Single-residue changes in a nanobody against a PqqD family protein

The target is a PqqD family protein from unclassified Acidobacteriota.

Target sequence: MSAPAPVFWQKNPALAWREIDGETIIISPNDSVMHELNDTGSFLWKNIDGRKSAAELAELLVENYEVTPDIALSDTQALLEEMASRKLLVTVPATLGVSP

Starting nanobody binder, numbered sequentially along the chain: QVQLVESGGGLVQAGGSLRLSCAASGLIDSIRATAWFRRAPGKEREFVAAIIFRGGGTYYADSVKGRFTISRDHAKNTVSLQMNSLRPEDTAVYYCAARVKPSFFKEYEESLYDYWGQGTRVTVSA

A model of the two together, with the target as the first chain:
Amino acid sequence: MSAPAPVFWQKNPALAWREIDGETIIISPNDSVMHELNDTGSFLWKNIDGRKSAAELAELLVENYEVTPDIALSDTQALLEEMASRKLLVTVPATLGVSP
Amino acid sequence: QVQLVESGGGLVQAGGSLRLSCAASGLIDSIRATAWFRRAPGKEREFVAAIIFRGGGTYYADSVKGRFTISRDHAKNTVSLQMNSLRPEDTAVYYCAARVKPSFFKEYEESLYDYWGQGTRVTVSA
């Protein structure tokens, strides 16, 4: 059985966020908790658009930071899961998010 | 399984300087960032400075910007905090902390750090 199609990551559409001086601030819809992202988090947040898998997001880290592909992938997977656990992200099936 | 040992604390007069060191041992290749926190008598522990490995930059609390510098010596597996223009308000126990996991969130959160040293005391006399 070949690997299943990857899922794509999307910002939770109920969130509010702003970028201030290159840093992203997100307000959670459940309890109005404010989340401040660091530089790398803000970069990935900008690139999470419902059309990229964890692997594709990890490639952006490799292109823009001093990180090996293996580390970038494992880091990106862990970070996406942490954001999802805070209800900042949701997943969509890749067939819904496929685009050029 | 990272151990951190601080050194360099002591007594210094206001306006003076100290350099703290944090030596790491164990699974040091797993460390992603190292930070300094401090706890003054009767106060909660607060963030001082952090250095993110692999090009992630440095971060400072507003109260120490321009006076403190965090740096890393890769060859010796140490992170240092150069503290200049010290004030009595800088009197505290200084703790080295390391995180071994990546983070999207601001470095000042204590919960990001998995390993902590025992602390080194800094006393700044008037």
């Amino acid at each position: 059985m070949s690997a299943p199609a990857p899922v794509f990551w999307q910002k939770n559409p109920a969130l509010a966020w702003r970028e201030i001086d290159g840093e992203t601030i997100i307000i959670s819809p459940n309890d109005s908790v404010m989340h401040e992202l660091n530089d790398t988090g803000s970069f990935l947040w900008k690139n999470i658009d419902g059309r990229k898998s964890a692997a594709e997001l990890a490639e952006l880290l490799v292109e823009n930071y001093e990180v090996t592909p293996d580390i970038a992938l494992s880091d990106t997977q862990a970070l996406l899961e942490e954001m999802a656990s805070r209800k900042l992200l949701v997943t969509v099936p890749a067939t819904l998010g496929v685009s050029p | 399984q990272v151990q951190l040992v601080e050194s360099g604390g002591g007594l210094v007069q206001a306006g003076g300087s100290l350099r703290l060191s944090c030596a790491a041992s164990g699974l040091i290749d797993s460390i992603r960032a190292t930070a300094w926190f401090r706890r003054a008598p009767g106060k909660e522990r607060e963030f001082v400075a952090a250095i993110i490995f692999r090009g992630g930059g440095t971060y400072y609390a507003d109260s120490v910007k321009g006076r403190f510098t965090i740096s890393r010596d890769h060859a010796k597996n140490t992170v240092s905090l150069q503290m200049n223009s010290l004030r009595p308000e800088d009197t505290a126990v200084y703790y080295c902390a390391a995180r071994v996991k990546p983070s999207f969130f601001k470095e000042y959160e204590e919960s990001l750090y998995d390993y902590w040293g025992q602390g080194t005391r800094v006393t700044v006399s008037a």

Every structure and binding outcome here is a prediction from a modeled interface, not a measurement.

1. Does K106E, in the binder's CDR3 loop, reduce its hold on the target? Yes, the predicted hold is reduced. K106 forms a salt bridge with target E23 and rests against target E36, with a hydrogen bond joining their backbones. The candidate has no reliable bound model, but reversing the charge probably replaces attraction with repulsion beside these acidic residues. The starting design remains the parent sequence, the best so far and the basis for comparison.

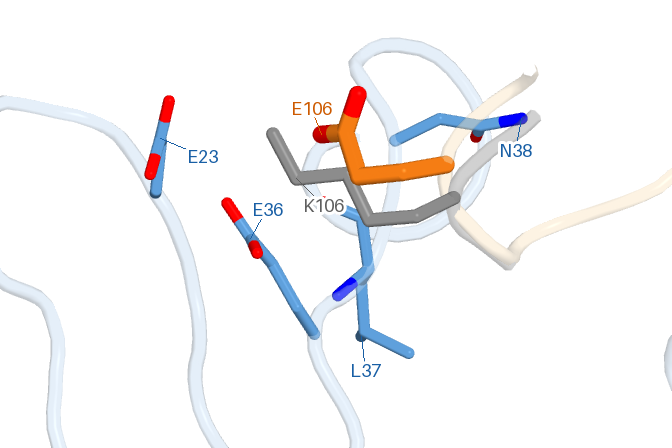
K106E, with the old side chain in gray, the new one in orange, and target E23, E36, L37 and N38 in blue. In every panel, a dashed line is a polar contact in that particular model; only those that persist from model to model count as bonds in the text.

2. If the P102I candidate were made, would it lose grip on the target? Yes, its grip is predicted to loosen. P102, in CDR3, lies against D75 and L79 on a target helix. Isoleucine is also nonpolar, but it is branched and lacks the ring that restrains proline's backbone, so it may disturb the loop's shape or fit. Its own contacts are uncertain, and the change is dropped.

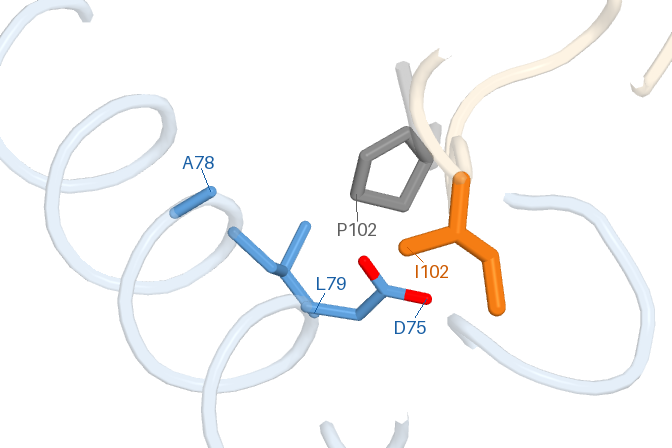
P102I beside target D75, A78 and L79.

3. Is binding preserved, improved or reduced following P102L? Predicted binding is reduced. The model cannot place this candidate confidently, leaving it unclear whether leucine keeps proline's contacts with target D75 and L79. Leucine branches farther from the backbone than isoleucine, yet both fall short, which suggests that the position needs proline's compactness or rigidity. The parent sequence keeps P102.

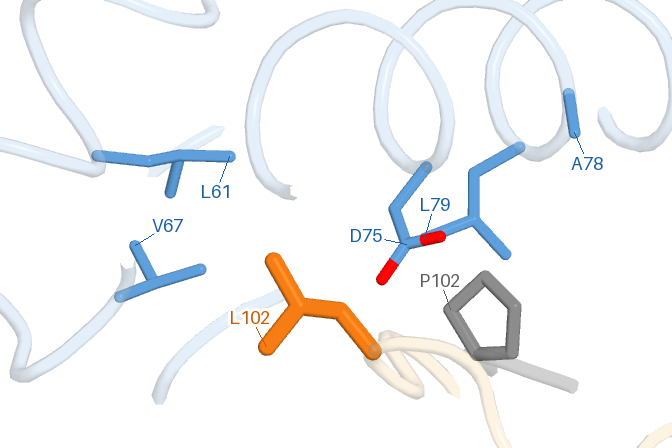
P102L with target L61, V67, D75, A78 and L79.

4. Does Y108F, in CDR3, weaken the binder's hold? No, the computed hold is about the same. Y108 leans on target E36 and hydrogen bonds to it. Phenylalanine keeps the packing but has no hydroxyl for the bond, and binder F105 also loses contact with target E82. Neither lost interaction seems to contribute much. With no gain, the change is not carried forward.

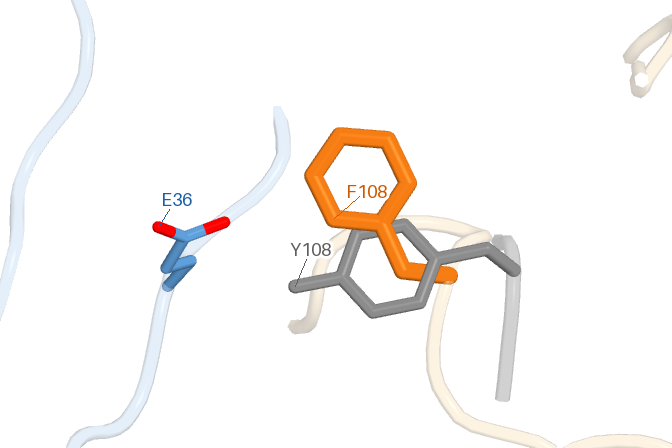
Y108F next to target E36.

5. Would a candidate carrying S103R lose grip on the target? Yes, a looser grip is expected. S103, in CDR3, hydrogen bonds through its backbone to N38 in a target loop. Arginine could in principle make the same bond, but no dependable pose emerges to show it. A plausible explanation is that a long side chain fits poorly where the binder's backbone runs so close to the target. Serine stays.

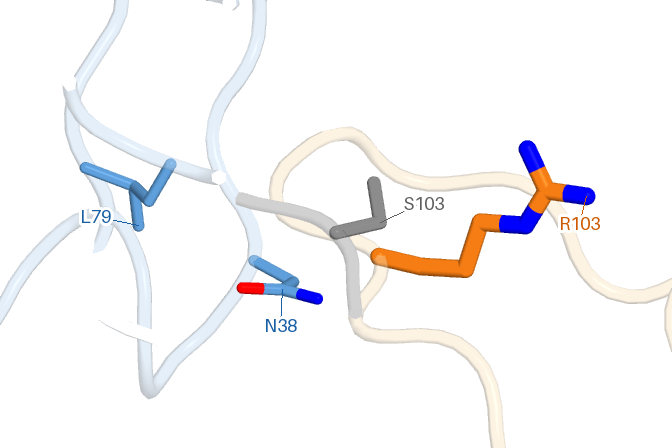
S103R near target N38 and L79.

6. Following R54K, in CDR2, is binding preserved, improved or reduced? It is predicted to be preserved. R54 forms a salt bridge with target D75, whereas lysine, despite carrying the same charge, loses that bridge and only grazes target E66. The bridge therefore appears dispensable, perhaps because binder R32 also pairs with target D75. The parent sequence is unchanged.

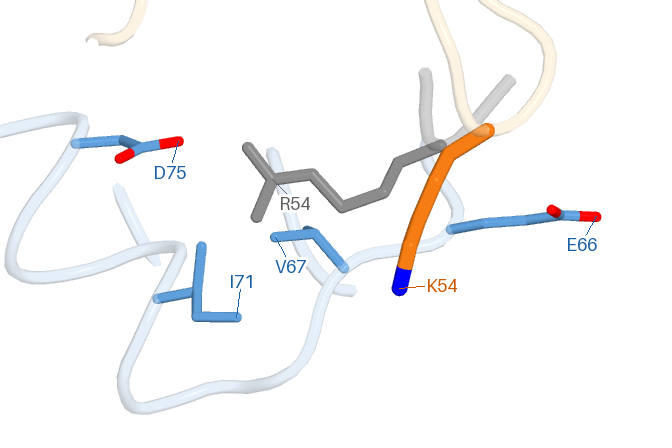
R54K with target E66, V67, I71 and D75.

7. Does Y108N reduce how well the binder holds the target? No, the modeled hold is essentially unaffected. The shorter asparagine gives up both the packing and the hydrogen bond with target E36 and finds no lasting contact in their place. Together with Y108F, this suggests that neither the ring nor the hydroxyl matters much here. The parent sequence retains Y108.

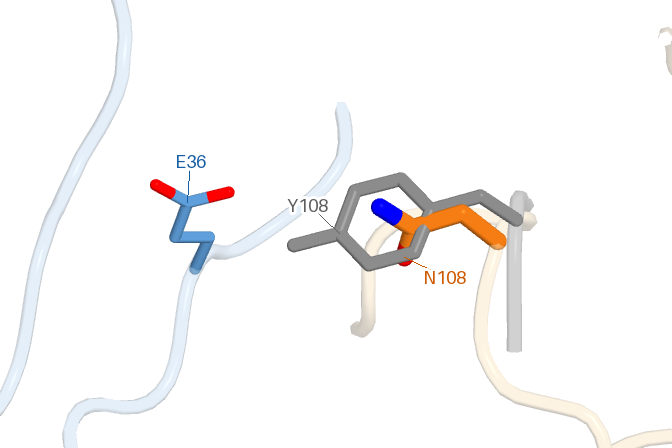
Y108N next to target E36.

8. If F104Y were made in CDR3, would the binder lose grip? Yes, its predicted grip would loosen. F104 nestles against G41, L44, L79 and M83 on the target's helices, while its backbone hydrogen bonds to that of target N38. The candidate's position on the target is unresolved, but tyrosine's hydroxyl probably adds unwelcome bulk and polarity to a largely nonpolar pocket. Burying a hydroxyl is costly unless a partner replaces the water it loses. F104 is kept.

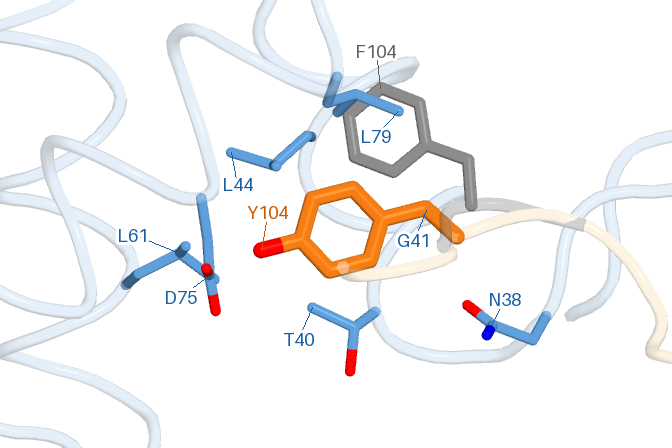
F104Y among target N38, T40, G41, L44 and L79.

9. Is binding preserved, improved or reduced following E109P, in CDR3? Predicted binding is improved. E109 only brushes target R86, and proline makes no persistent contact, so the effect seems indirect. Binder P102 gains packing with target A78, binder F104 gains target D75 while losing target L44, and binder Y108 loses its hydrogen bond to target E36. Proline may steady the loop in a shape that suits the site. E109P enters the parent sequence.

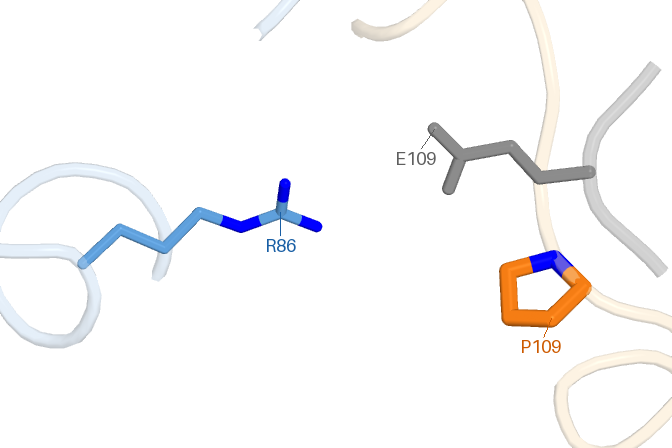
E109P near target R86.

10. Does Y59R, in CDR2, reduce the binder's hold? Yes, the predicted hold is greatly reduced. In the current parent sequence, Y59 lies against target N38 and hydrogen bonds to the backbone of target D39. The arginine candidate yields no trustworthy bound arrangement. Although acidic target residues are nearby, this long, positively charged side chain may be hard to accommodate against the target's surface here. The change is discarded.

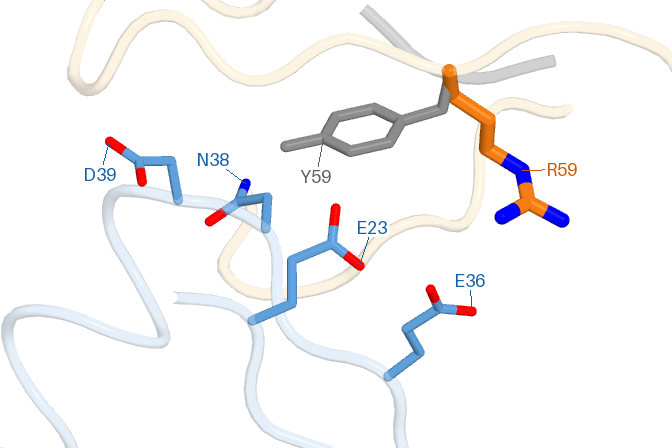
Y59R with target E23, E36, N38 and D39.

11. Would the P102Q candidate lose grip on the target? Yes, its grip is computed to loosen. Binder P102 now touches target D75 and A78, and glutamine keeps only the contact with D75. Binder F104 regains target L44, evidently without making up the difference. A polar replacement thus falls short as the nonpolar ones do, again pointing to proline's small, rigid ring. Proline stays.

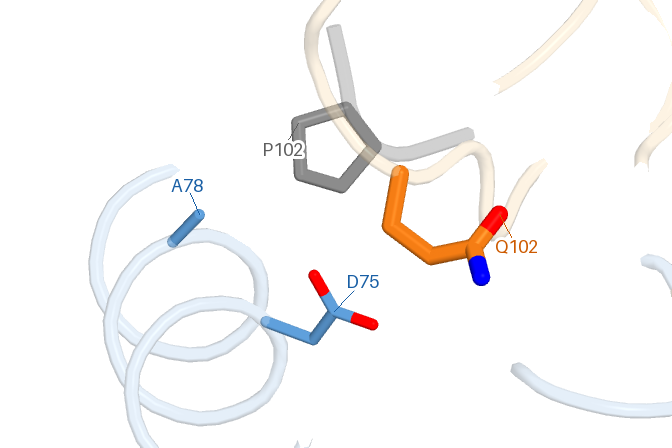
P102Q beside target D75 and A78.

12. Following A33S, in CDR1, is binding preserved, improved or reduced? It is predicted to improve. Neither alanine nor serine has a steady contact with the target. Elsewhere, binder R54 gains packing against target E66 and V67, and binder Y59 gains a hydrogen bond to target E23. The added hydroxyl may adjust how the neighboring CDR2 sits, though the contacts do not show how. A33S joins E109P in the parent sequence.

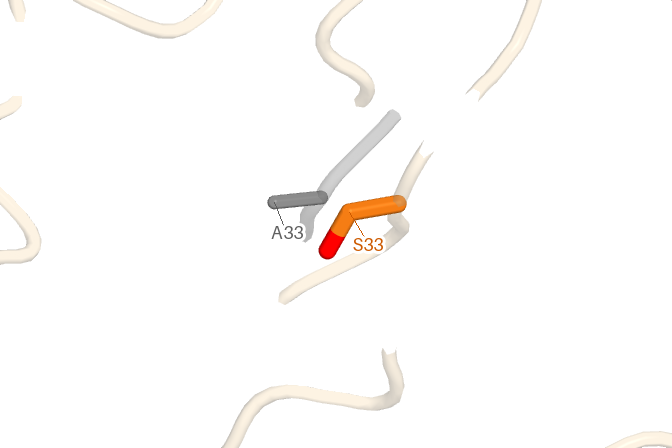
A33S in the binder, with no target residue close enough to be drawn.

13. Does S103Y weaken the hold on the target? Yes, the modeled hold is much weaker. Tyrosine keeps the backbone hydrogen bond to target N38 but loses the additional bond that serine makes to it in this parent sequence. Binder Y59 also loses its bond to target E23, while binder K106 gains a salt bridge with target E36. As with arginine, a bulky residue at binder position 103 probably disrupts a close fit. The change is set aside.

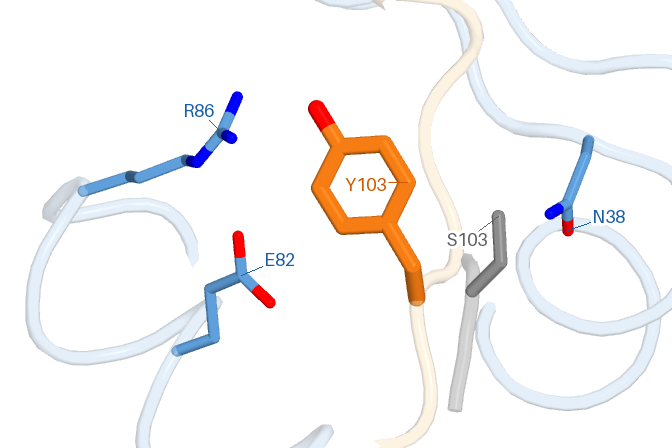
S103Y with target N38, E82 and R86.

14. If the R54I candidate were made, would it lose grip? No, its grip is predicted to tighten. In this parent sequence, R54 lies against target E66 and V67 without a salt bridge. Isoleucine instead meets target T40, Y65 and V67, whose methyl groups and aromatic ring plausibly suit a compact hydrophobic residue better than arginine or lysine. Binder F104 gains contact with target L44 and binder F105 with target L79, although binder S103 loses its additional bond to target N38. R54I is carried forward with A33S and E109P.

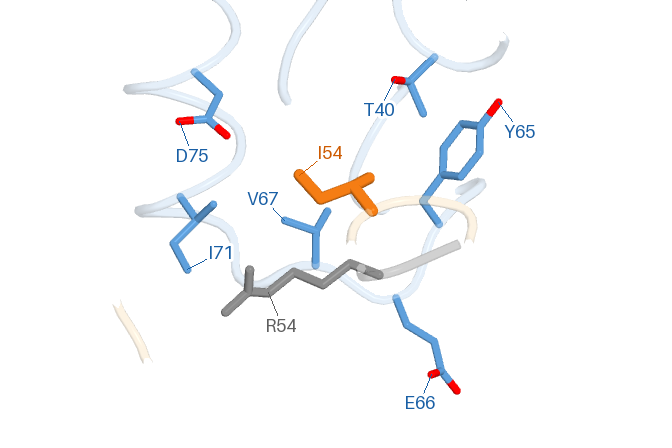
R54I among target T40, Y65, E66 and V67.

15. Is binding preserved, improved or reduced following F104R? Predicted binding is sharply reduced. Arginine keeps the backbone bond to target N38 and adds a hydrogen bond to target T40, but loses phenylalanine's packing with target L44 and D75. Binder I54, Y59 and F105 lose contacts with target T40, E23 and L79, respectively, though F105 gains target M83. Taken with F104Y, this suggests that the pocket favors a plain nonpolar ring and tolerates charge poorly. Phenylalanine stays.

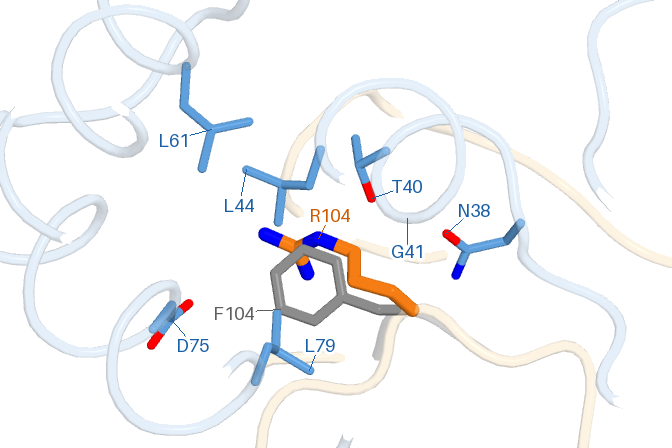
F104R among target N38, T40, G41, L44, D75 and L79.

16. Does Y59D reduce the binder's hold on the target? No, the predicted hold is about the same. Aspartate loses tyrosine's interactions with target E23, N38 and D39 and forms no stable replacements. Binder K106 gains packing with target E23, while binder I54 loses target T40. The contacts do not explain why so much can be lost at so little cost. The Y59R result may reflect arginine's presence more than tyrosine's absence, although the parent sequences differ. Y59 is retained.

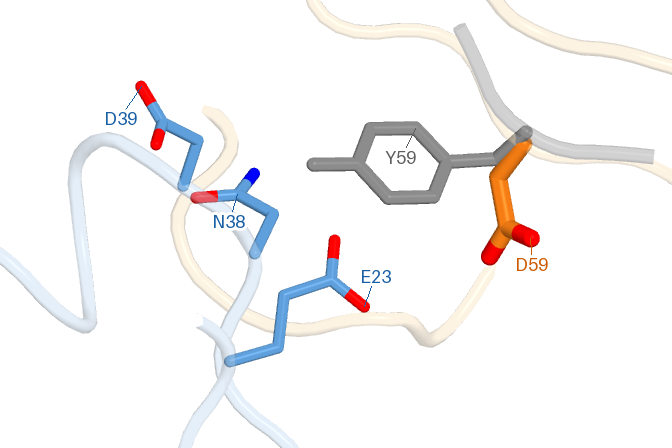
Y59D near target E23, N38 and D39.

17. If P102L were made in the current parent sequence, would the binder lose grip? Yes, its grip is expected to loosen greatly. Leucine still touches target D75 and adds a backbone hydrogen bond to it, but loses proline's contact with target A78. Binder R32 stops packing against target D75, while binder F105 gains target M83. The larger, more flexible residue probably unsettles the fit along this helix, and the change is dropped.

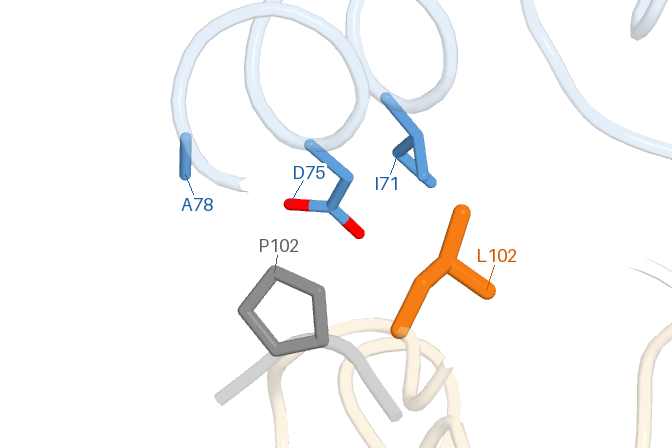
P102L beside target I71, D75 and A78.

The best design overall carries A33S, R54I and E109P. It is predicted to bind far better than the starting nanobody, and its interface is modeled with confidence.

Final sequence: QVQLVESGGGLVQAGGSLRLSCAASGLIDSIRSTAWFRRAPGKEREFVAAIIFIGGGTYYADSVKGRFTISRDHAKNTVSLQMNSLRPEDTAVYYCAARVKPSFFKEYPESLYDYWGQGTRVTVSA

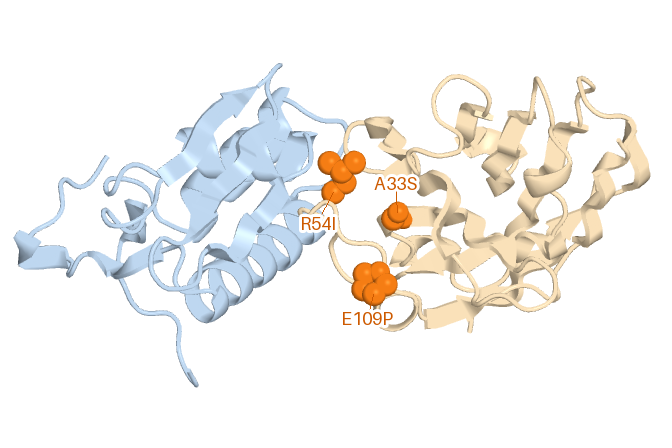
The whole final complex, with the target in pale blue, the binder in pale orange, and the side chains changed by A33S, R54I and E109P as orange spheres.

The predictions favor an interface built around binder positions 102 to 106, whose backbone hydrogen bonds to target E36 and N38. Along this stretch they prefer a compact proline at 102 against the target helix, a small serine at 103, a nonpolar phenylalanine at 104 in the pocket lined by target G41, L44 and L79, and a positive lysine at 106 opposite target E23. Binder F105 covers a patch that includes target H35, L37, L79 and L88, while binder R32 and E107 form salt bridges with target D75 and R86, respectively, though no candidate tests those positions.

Around this core, the predictions favor a hydrophobic isoleucine at binder position 54, facing target Y65 and V67, along with serine at 33 and proline at 109, which seem to help indirectly. Binder position 108 tolerates phenylalanine or asparagine, and position 59 tolerates aspartate. For predicted binding, the binder changes to avoid are larger residues at 102 or 103, polar or charged groups at 104, a negative charge at 106, and arginine at 59.